# Mutations in a minibinder designed against the thioester hydrolase YbgC

The target was the acyl-CoA thioester hydrolase YbgC from Planctomycetota.

Target sequence: MSTEHFPQNVTVDSNTTQIVPRYVETDQGGVVHHTVYPIYFEVGRTELLRDNGLAYSELEKAGVFFVVSDMTVKYRRPAFYDEKLLLITTCTKTTNARVEHHYELKRAETGVTLAEGTTTLACIDKQGKVCRMPEFMFPED

Starting binder sequence: GNVEIDIDYEYDEDEDSLTIRLRIESKDNGLTFSIKVEIMGIKDKQAAEDIYEEVVDYIFAEIYVDDNGNLILKLRIGGQTITLKLN

Here is the predicted structure of the unmutated complex.
Amino acid sequence: MSTEHFPQNVTVDSNTTQIVPRYVETDQGGVVHHTVYPIYFEVGRTELLRDNGLAYSELEKAGVFFVVSDMTVKYRRPAFYDEKLLLITTCTKTTNARVEHHYELKRAETGVTLAEGTTTLACIDKQGKVCRMPEFMFPED
Amino acid sequence: GNVEIDIDYEYDEDEDSLTIRLRIESKDNGLTFSIKVEIMGIKDKQAAEDIYEEVVDYIFAEIYVDDNGNLILKLRIGGQTITLKLN
């Protein structure tokens, strides 16, 4: 392998990331803003990709880009400044040009689910045209 | 910004939930973004309508390429700003 190594195929489909909200992420009373959750989701799917030996930044250097085309967020209970949260990110579906993730944000102390969500990412080339993902992005069966 | 925005809501009285659906399409390049938000603990339809009306009054959306070549969605909803890197 020259200066770059790609794994044969992704093998890890779930990651748990610790998050501790900071003041800048909160509104009055220390409640995490609704607009912050998509940022947490991005952290989670980035860490999951790293668990598979990949990085979005390296894929982008190779001309492979992903854009978010669809997102859902379900807000159940507030998250607060300085509490420990666990974000569980799962890759739930892979097609030729799309990958779907599920997110569950939990209060670490109690295990209570605070929010859930999904994203669909579409693979595009540097011209913005939808393209097939590299073969290593597909899980083996 | 040359975008089209479609937004609606649904209140589910059995679940005490407000669902807001937003679809954004860039007329310049045909790229689309969809978001569905579900908020629990909304106790009656009037509360859901009040929240939705506030959101609608303050929606602003823009899709652009930043100085680093990133495709950016900037969305203001109800006094909040969401900035998403789409690539």
């Amino acid at each position: 392998m020259s200066t770059e190594h790609f794994p044969q195929n992704v093998t890890v489909d779930s990651n748990t990331t610790q998050i501790v909200p900071r003041y800048v992420e909160t509104d009055q009373g220390g409640v995490v803003h609704h607009t912050v959750y998509p940022i947490y989701f991005e952290v989670g799917r980035t860490e999951l990709l790293r668990d598979n030996g990949l990085a979005y930044s390296e894929l982008e250097k190779a001309g492979v880009f992903f854009v978010v085309s669809d997102m859902t967020v379900k807000y159940r209970r507030p998250a607060f400044y300085d509490e420990k949260l666990l974000l569980i990110t799962t890759c739930t579906k892979t097609t030729n040009a799309r990958v779907e993730h599920h997110y569950e944000l939990k209060r670490a102390e109690t295990g209570v689910t605070l929010a859930e969500g999904t994203t669909t990412l579409a693979c595009i080339d540097k011209q913005g045209k939808v393209c097939r993902m590299p073969e290593f992005m597909f899980p083996e069966d | 910004g040359n975008v089209e925005i479609d937004i609606d809501y649904e209140y589910d009285e059995d679940e005490d939930s407000l669902t807001i659906r937003l679809r954004i399409e860039s007329k310049d390049n045909g790229l689309t973004f969809s978001i569905k938000v579900e908020i629990m603990g909304i106790k009656d339809k009037q509360a859901a309508e009040d929240i939705y009306e506030e959101v609608v009054d303050y929606i602003f959306a823009e899709i652009y390429v930043d100085d680093n070549g990133n495709l950016i969605l900037k969305l203001r909803i109800g006094g909040q700003t969401i900035t998403l890197k789409l690539n």

All structures and binding effects described here were predicted by computation, and none was measured.

## T32L

T32L was predicted to impair binding relative to the starting design, which remained the reference, meaning the best design so far. Binder T32, in strand 3, had only grazed target V68 and S69, and with leucine the complex could not be modelled reliably. Threonine's preference for β-strands may have mattered, but the contacts offered no explanation.

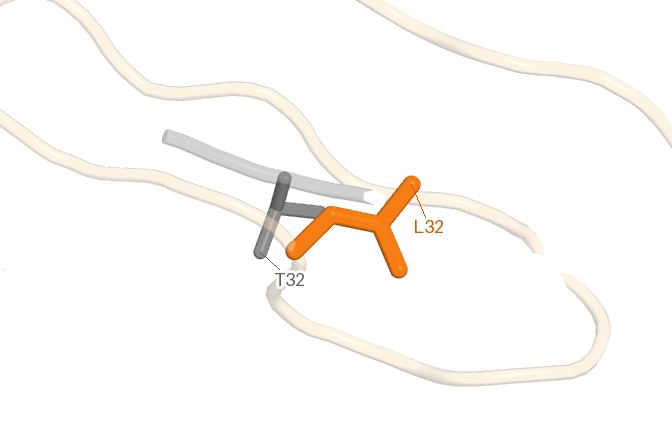
T32L is shown with the old side chain gray and the new one orange; target residues, blue in other close-ups, are too distant to be drawn. Dashes in these pictures mark polar contacts in a single prediction; the discussion ignores those that don't recur across predictions.

## S34N

With S34N, predicted affinity was higher, and this design became the reference. Binder S34 had formed backbone hydrogen bonds with target S69 and M71, pairing strand 3 with a target strand. Asparagine kept these and added a hydrogen bond to target D70, probably because its longer amide side chain could reach the carboxylate.

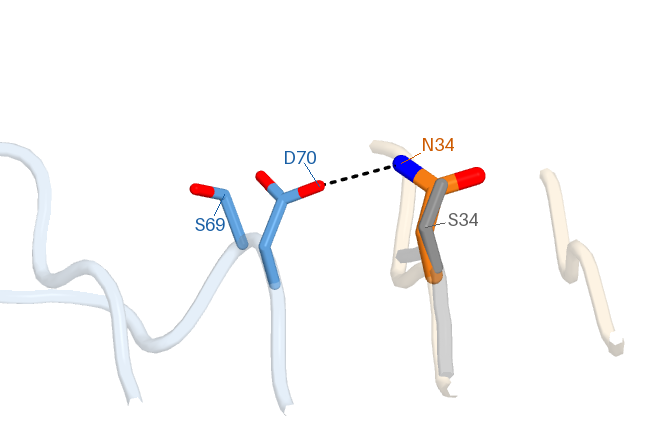
S34N is shown beside target S69 and D70.

## E38Y/I82N

The E38Y/I82N design was predicted to bind far worse and was discarded. Binder E38 had paired with the backbone of target V73 and Y75 and rested against K74, while binder I82, in strand 6, lay against the target's helical T35 and P38. The mutant had no dependable placement. Losing an acid beside a lysine or making a nonpolar contact polar could each have been responsible.

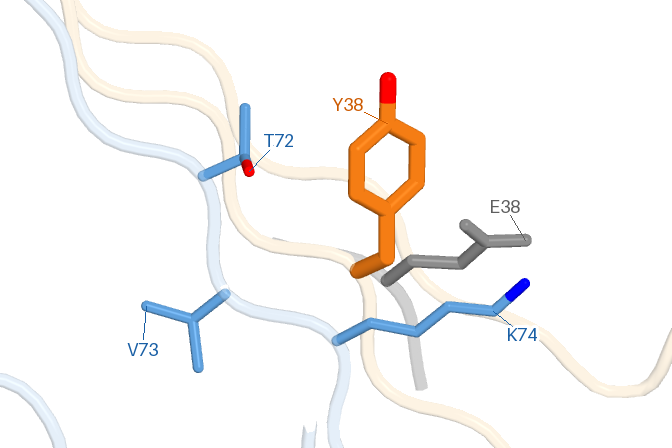
E38Y is shown with target T72, V73 and K74.

## F33T/N34L

F33T/N34L gave a much lower predicted affinity, leaving the reference unchanged. Binder F33 had packed against target V68 and M71, whereas threonine only brushed V68 and S69. Binder L34 kept the backbone pairing but replaced the hydrogen bond to target D70 with a nonpolar contact, presumably a poor match for a carboxylate. Binder I82 also lost contact with target P38.

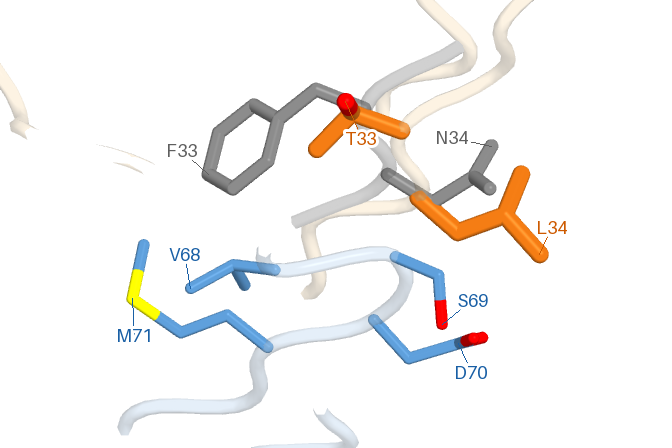
N34L and F33T appear with target V68, S69, D70 and M71.

## K36F/L71A

Together, K36F/L71A were predicted to impair binding severely, and neither was kept. Like lysine, binder F36 paired with target M71 and V73 and leaned on T72. In strand 5, L71A removed a marginal contact with target V67. Elsewhere, binder I35 and I82 lost their packing against target M71 and P38, respectively, suggesting a shift in the binder's sheet that either mutation might have caused.

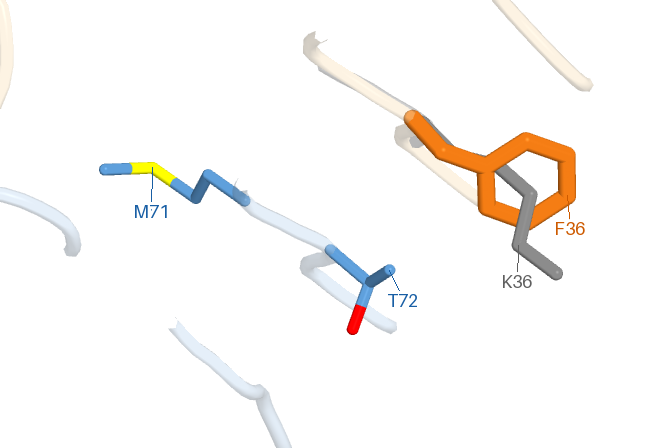
K36F is drawn beside target M71 and T72.

## F33V/I35L/I39L/M40P

Predicted affinity was lower for F33V/I35L/I39L/M40P, so the reference stood. Binder V33 and L35 gave up close packing against target M71, although binder L39 gained a firmer contact with target Y75. Binder P40 still touched target Y75 and R76 but lost methionine's contact with K74 and its backbone hydrogen bond with Y75. Proline has no amide hydrogen and may have cut the strand pairing short.

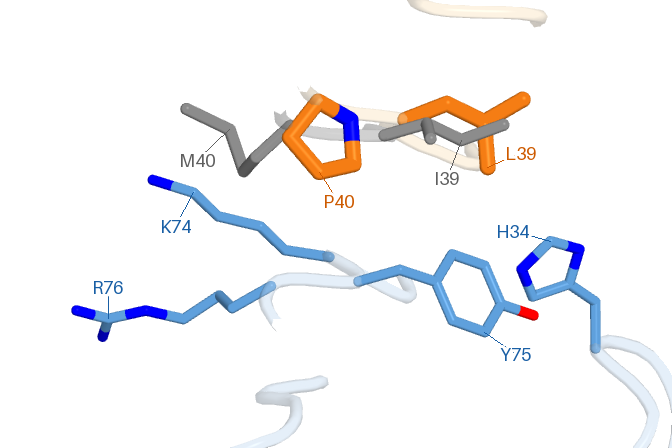
M40P and I39L appear with target H34, K74, Y75 and R76.

## K36E

The K36E design was predicted to bind worse and was set aside. Glutamate preserved the backbone hydrogen bonds with target M71 and V73 but no longer packed against T72. Lysine's longer aliphatic stem probably covered that threonine better, and an acid may have been unwelcome on the strand face bearing target D70.

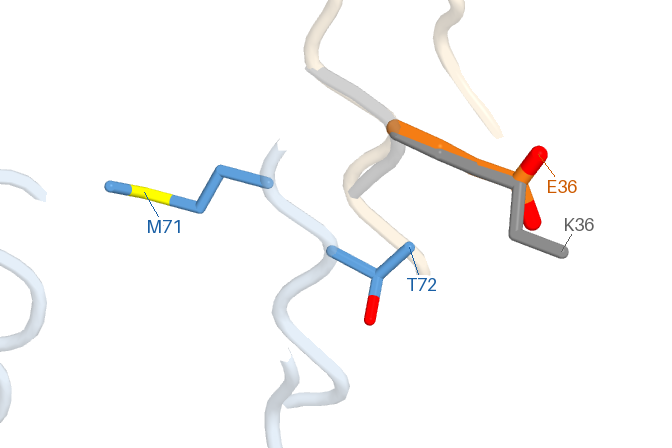
K36E is shown next to target M71 and T72.

## V37M/I82M

V37M/I82M was predicted to improve binding, and both mutations were carried forward. Their partners did not change: binder position 37 still met target Y75, and position 82 still met target T35 and P38. Flexible methionines may have fitted these surfaces more closely than β-branched side chains did, although the gain could not be assigned to either one.

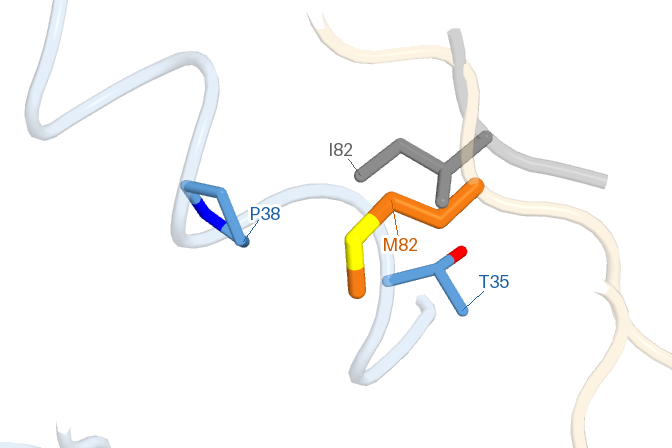
I82M is drawn with target T35 and P38.

## K36E/M37V

For K36E/M37V, predicted affinity was far lower, and the design was dropped. Both positions kept their target partners, this time including T72. Binder E38 gained a salt bridge with target K74, while binder M40 lost its packing against target Y75. Because K36E alone had been less damaging in an earlier background, the result suggested that methionine at position 37 was useful.

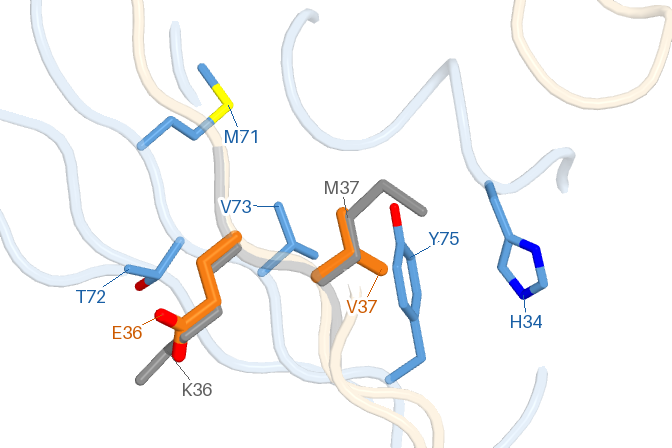
K36E and M37V appear with target H34, M71, T72, V73 and Y75.

## I20L/N34S/M37V/M82I

The I20L/N34S/M37V/M82I design was predicted to bind much worse than the reference, which was retained. It undid every accepted mutation and altered binder position 20, which had no lasting target contact before or after. Binder S34 lost the hydrogen bond to target D70, binder V37 still met target Y75, and binder I82 touched target T35 and I39 instead of T35 and P38. The reversions were the likeliest cause.

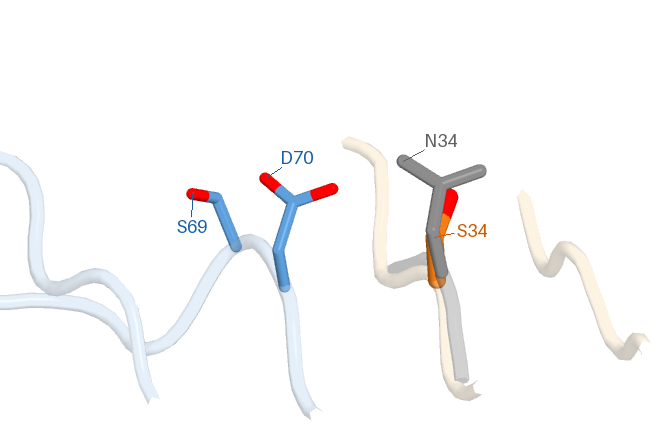
N34S is shown beside target S69 and D70.

## F33V/Q80E

The F33V/Q80E design was predicted to bind better and became the reference. Binder Q80 had rested against target H33; glutamate kept that contact and added a hydrogen bond, as suits a carboxylate beside a histidine. Binder V33 gave up phenylalanine's packing against target V68 and M71, while binder L31 settled against target V67. The aromatic ring was thus dispensable here, although neither mutation was tested alone.

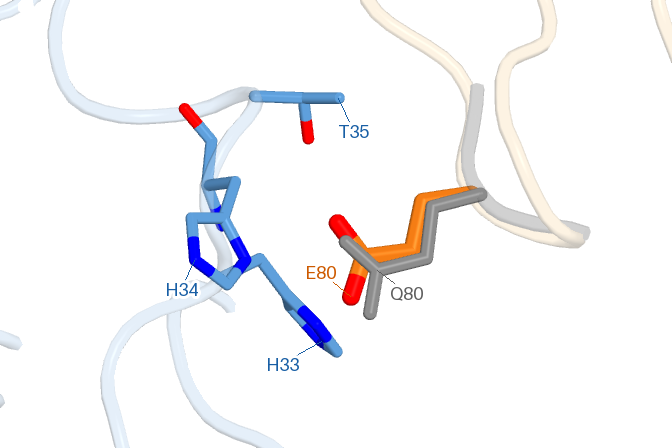
Q80E is drawn with target H33, H34 and T35.

## I39L/F60S/E62D/K85R

Predicted affinity was higher with I39L/F60S/E62D/K85R, and all four mutations were kept. Binder L39 packed against target Y75, which isoleucine had only skimmed. Binder K85 had lain loosely near target E42 and R45, whereas arginine formed a salt bridge with target E60. Binder T81 gained a backbone hydrogen bond to target T35, and binder L31 lost its packing against target V67. Since binder positions 60 and 62 made no persistent target contact, I39L and K85R were the more plausible contributors.

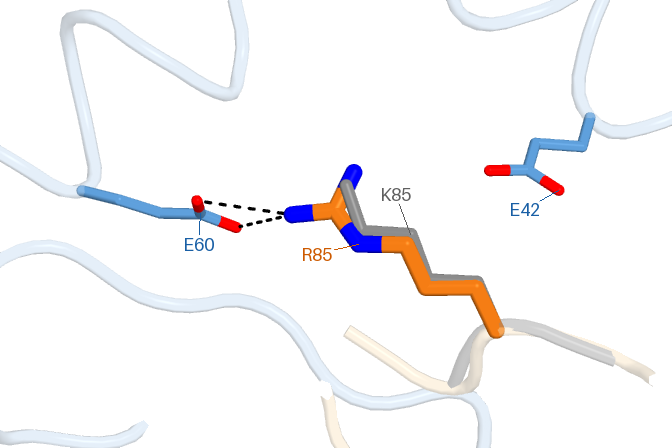
K85R is shown with target E42 and E60.

## N34T/E80N

N34T/E80N was predicted to impair binding and was not adopted. In the reference, binder E80 now hydrogen-bonded to target T35 and to the backbone of H34 and T35, probably capping the start of a helix. Asparagine bonded to target H33 instead, and binder T34 lacked the bond to target D70. The bond from binder T81 to target T35 also disappeared, as did the packing of binder L84 against target M71.

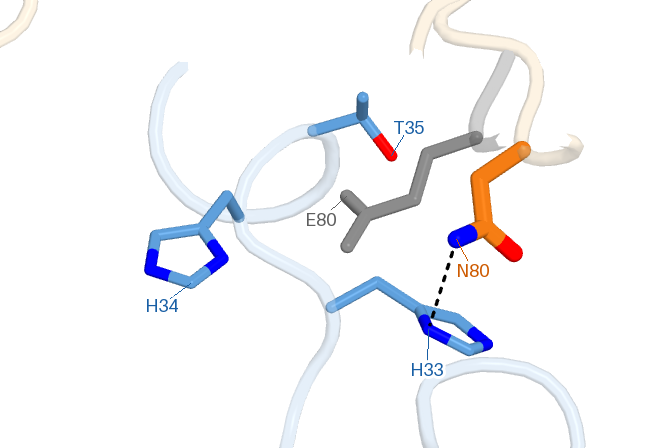
E80N appears beside target H33, H34 and T35.

## E80Y

With E80Y, predicted affinity was lower, so glutamate stayed. Tyrosine lay against target D27 and H33 but made none of the hydrogen bonds to H34 and T35, and binder T81 lost its bond to target T35. This single mutation suggested that the site valued a charged hydrogen-bond acceptor above aromatic surface.

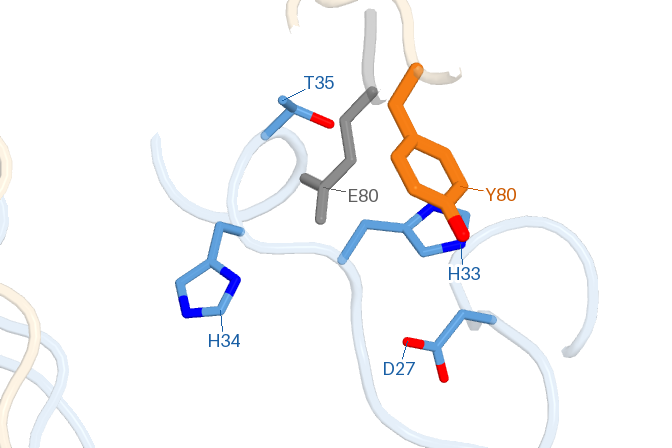
E80Y is drawn with target D27, H33, H34 and T35.

## T81I/R85E/L86E/N87S

The T81I/R85E/L86E/N87S design was predicted to bind far worse and was rejected. Binder E85 lost the salt bridge with target E60, and binder E86 sat near target E42 without leucine's backbone pairing to target V68. Repulsion between acids was therefore a likely factor. In addition, binder I81 lacked the bond to target T35, binder S87 lost asparagine's faint contacts, and binder I35 no longer packed against target M71.

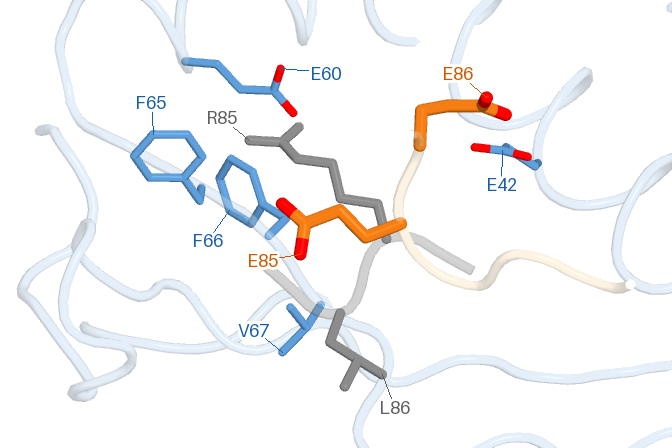
L86E and R85E are shown with target E42, E60, F65, F66 and V67, with the old binder superimposed on the new pose.

## K36F/R85E

K36F/R85E was predicted to impair binding greatly, and the reference was unchanged. No trustworthy arrangement of the complex emerged, so the new contacts were unknown. The mutations removed the lysine lying against target T72 and reversed the charge facing target E60. Each had appeared in another strongly disfavored design, but neither was isolated.

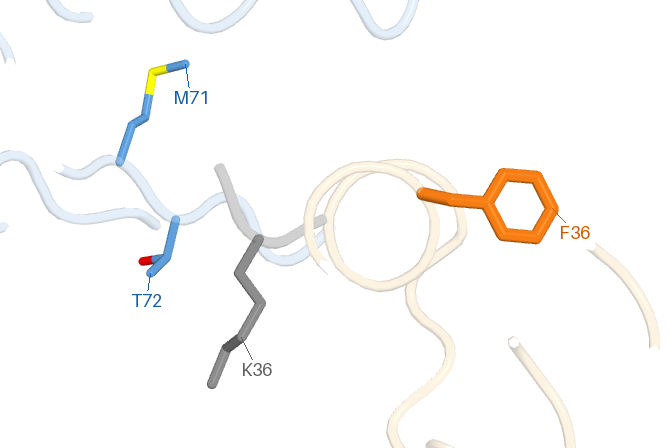
K36F is shown with target M71 and T72, with the variant superimposed on the earlier design's pose.

## E80T/M82L

E80T/M82L had a lower predicted affinity and was not carried forward. Binder T80 touched target H33 without glutamate's hydrogen bonds, while binder L82 kept target T35 and P38 and added I39. Binder T81 and L84 again lost their respective contacts with target T35 and M71. The resemblance to the other replacements of E80 pointed to that position, without excluding a cost from M82L.

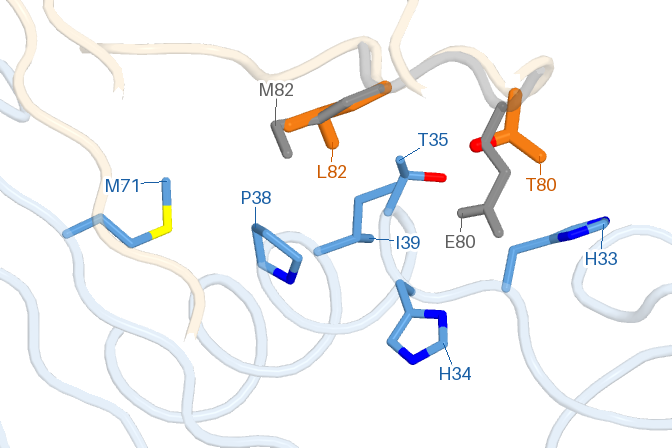
M82L and E80T appear with target H33, H34, T35, P38, I39 and M71.

## E38I/L86H

With E38I/L86H, the design was predicted to bind much worse, and neither mutation was retained. Binder I38 kept the backbone pairing with target V73 and Y75 and the contact with K74, but offered that lysine no opposite charge. Binder H86 lost the backbone bond with target V68 and only brushed F66 and V67. Either loss could have mattered.

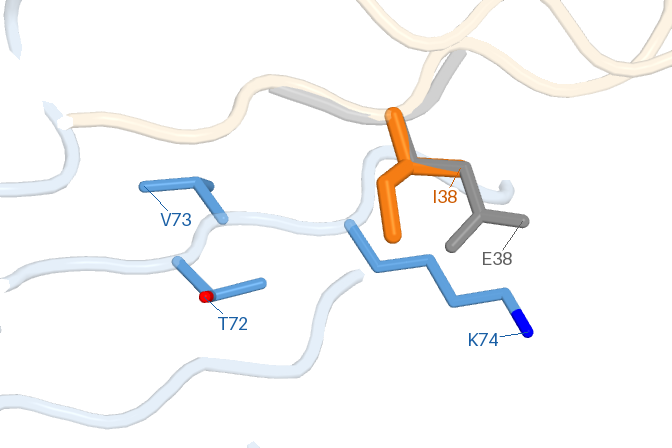
E38I is drawn beside target T72, V73 and K74.

## The final design and what the target favored

The best design came from the I39L/F60S/E62D/K85R step and carried F33V/S34N/V37M/I39L/F60S/E62D/Q80E/I82M/K85R in all. It was predicted to bind far better than the starting design, with a confidently modelled interface.

Final binder sequence: GNVEIDIDYEYDEDEDSLTIRLRIESKDNGLTVNIKMELMGIKDKQAAEDIYEEVVDYISADIYVDDNGNLILKLRIGGETMTLRLN

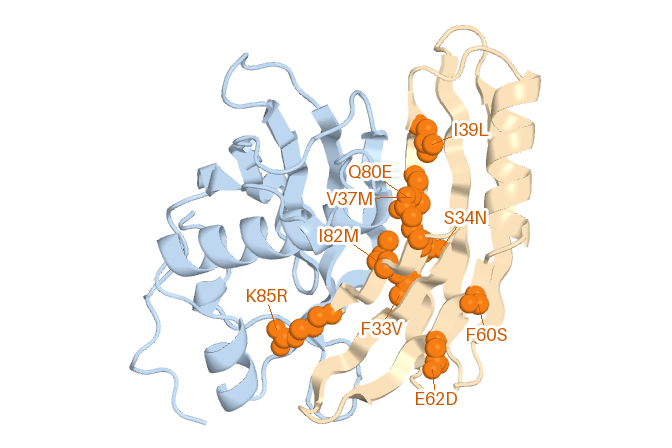
The final complex is shown with the target pale blue, the binder pale orange and the side chains that differ from the start as orange spheres.

The predictions favored a binder whose strand 3 paired with the target backbone from S69 to Y75, through positions 34, 36, 38 and 40. The preferred side chains were asparagine at 34 for target D70, lysine at 36 against target T72 and, less certainly, glutamate at 38 beside target K74. Nonpolar residues completed this surface, with binder I35 against target M71 and binder M37, L39 and M40 around target Y75.

In and beyond strand 6, they favored glutamate at 80 to bond with target H34 and T35, supported by the backbone of binder T81. Nonpolar side chains at 82 and 84 covered target T35, P38 and M71, arginine at 85 met target E60, and leucine at 86 paired with the backbone of target V68.

The predictions argued against leucine at binder position 32, glutamate at 36 and side chains at 34 or 80 that gave up their hydrogen bonds. On the weaker evidence of combined mutations, they also favored avoiding phenylalanine at 36, proline at 40, a polar residue at 82, and acids at 85 and 86 near target E60 and E42.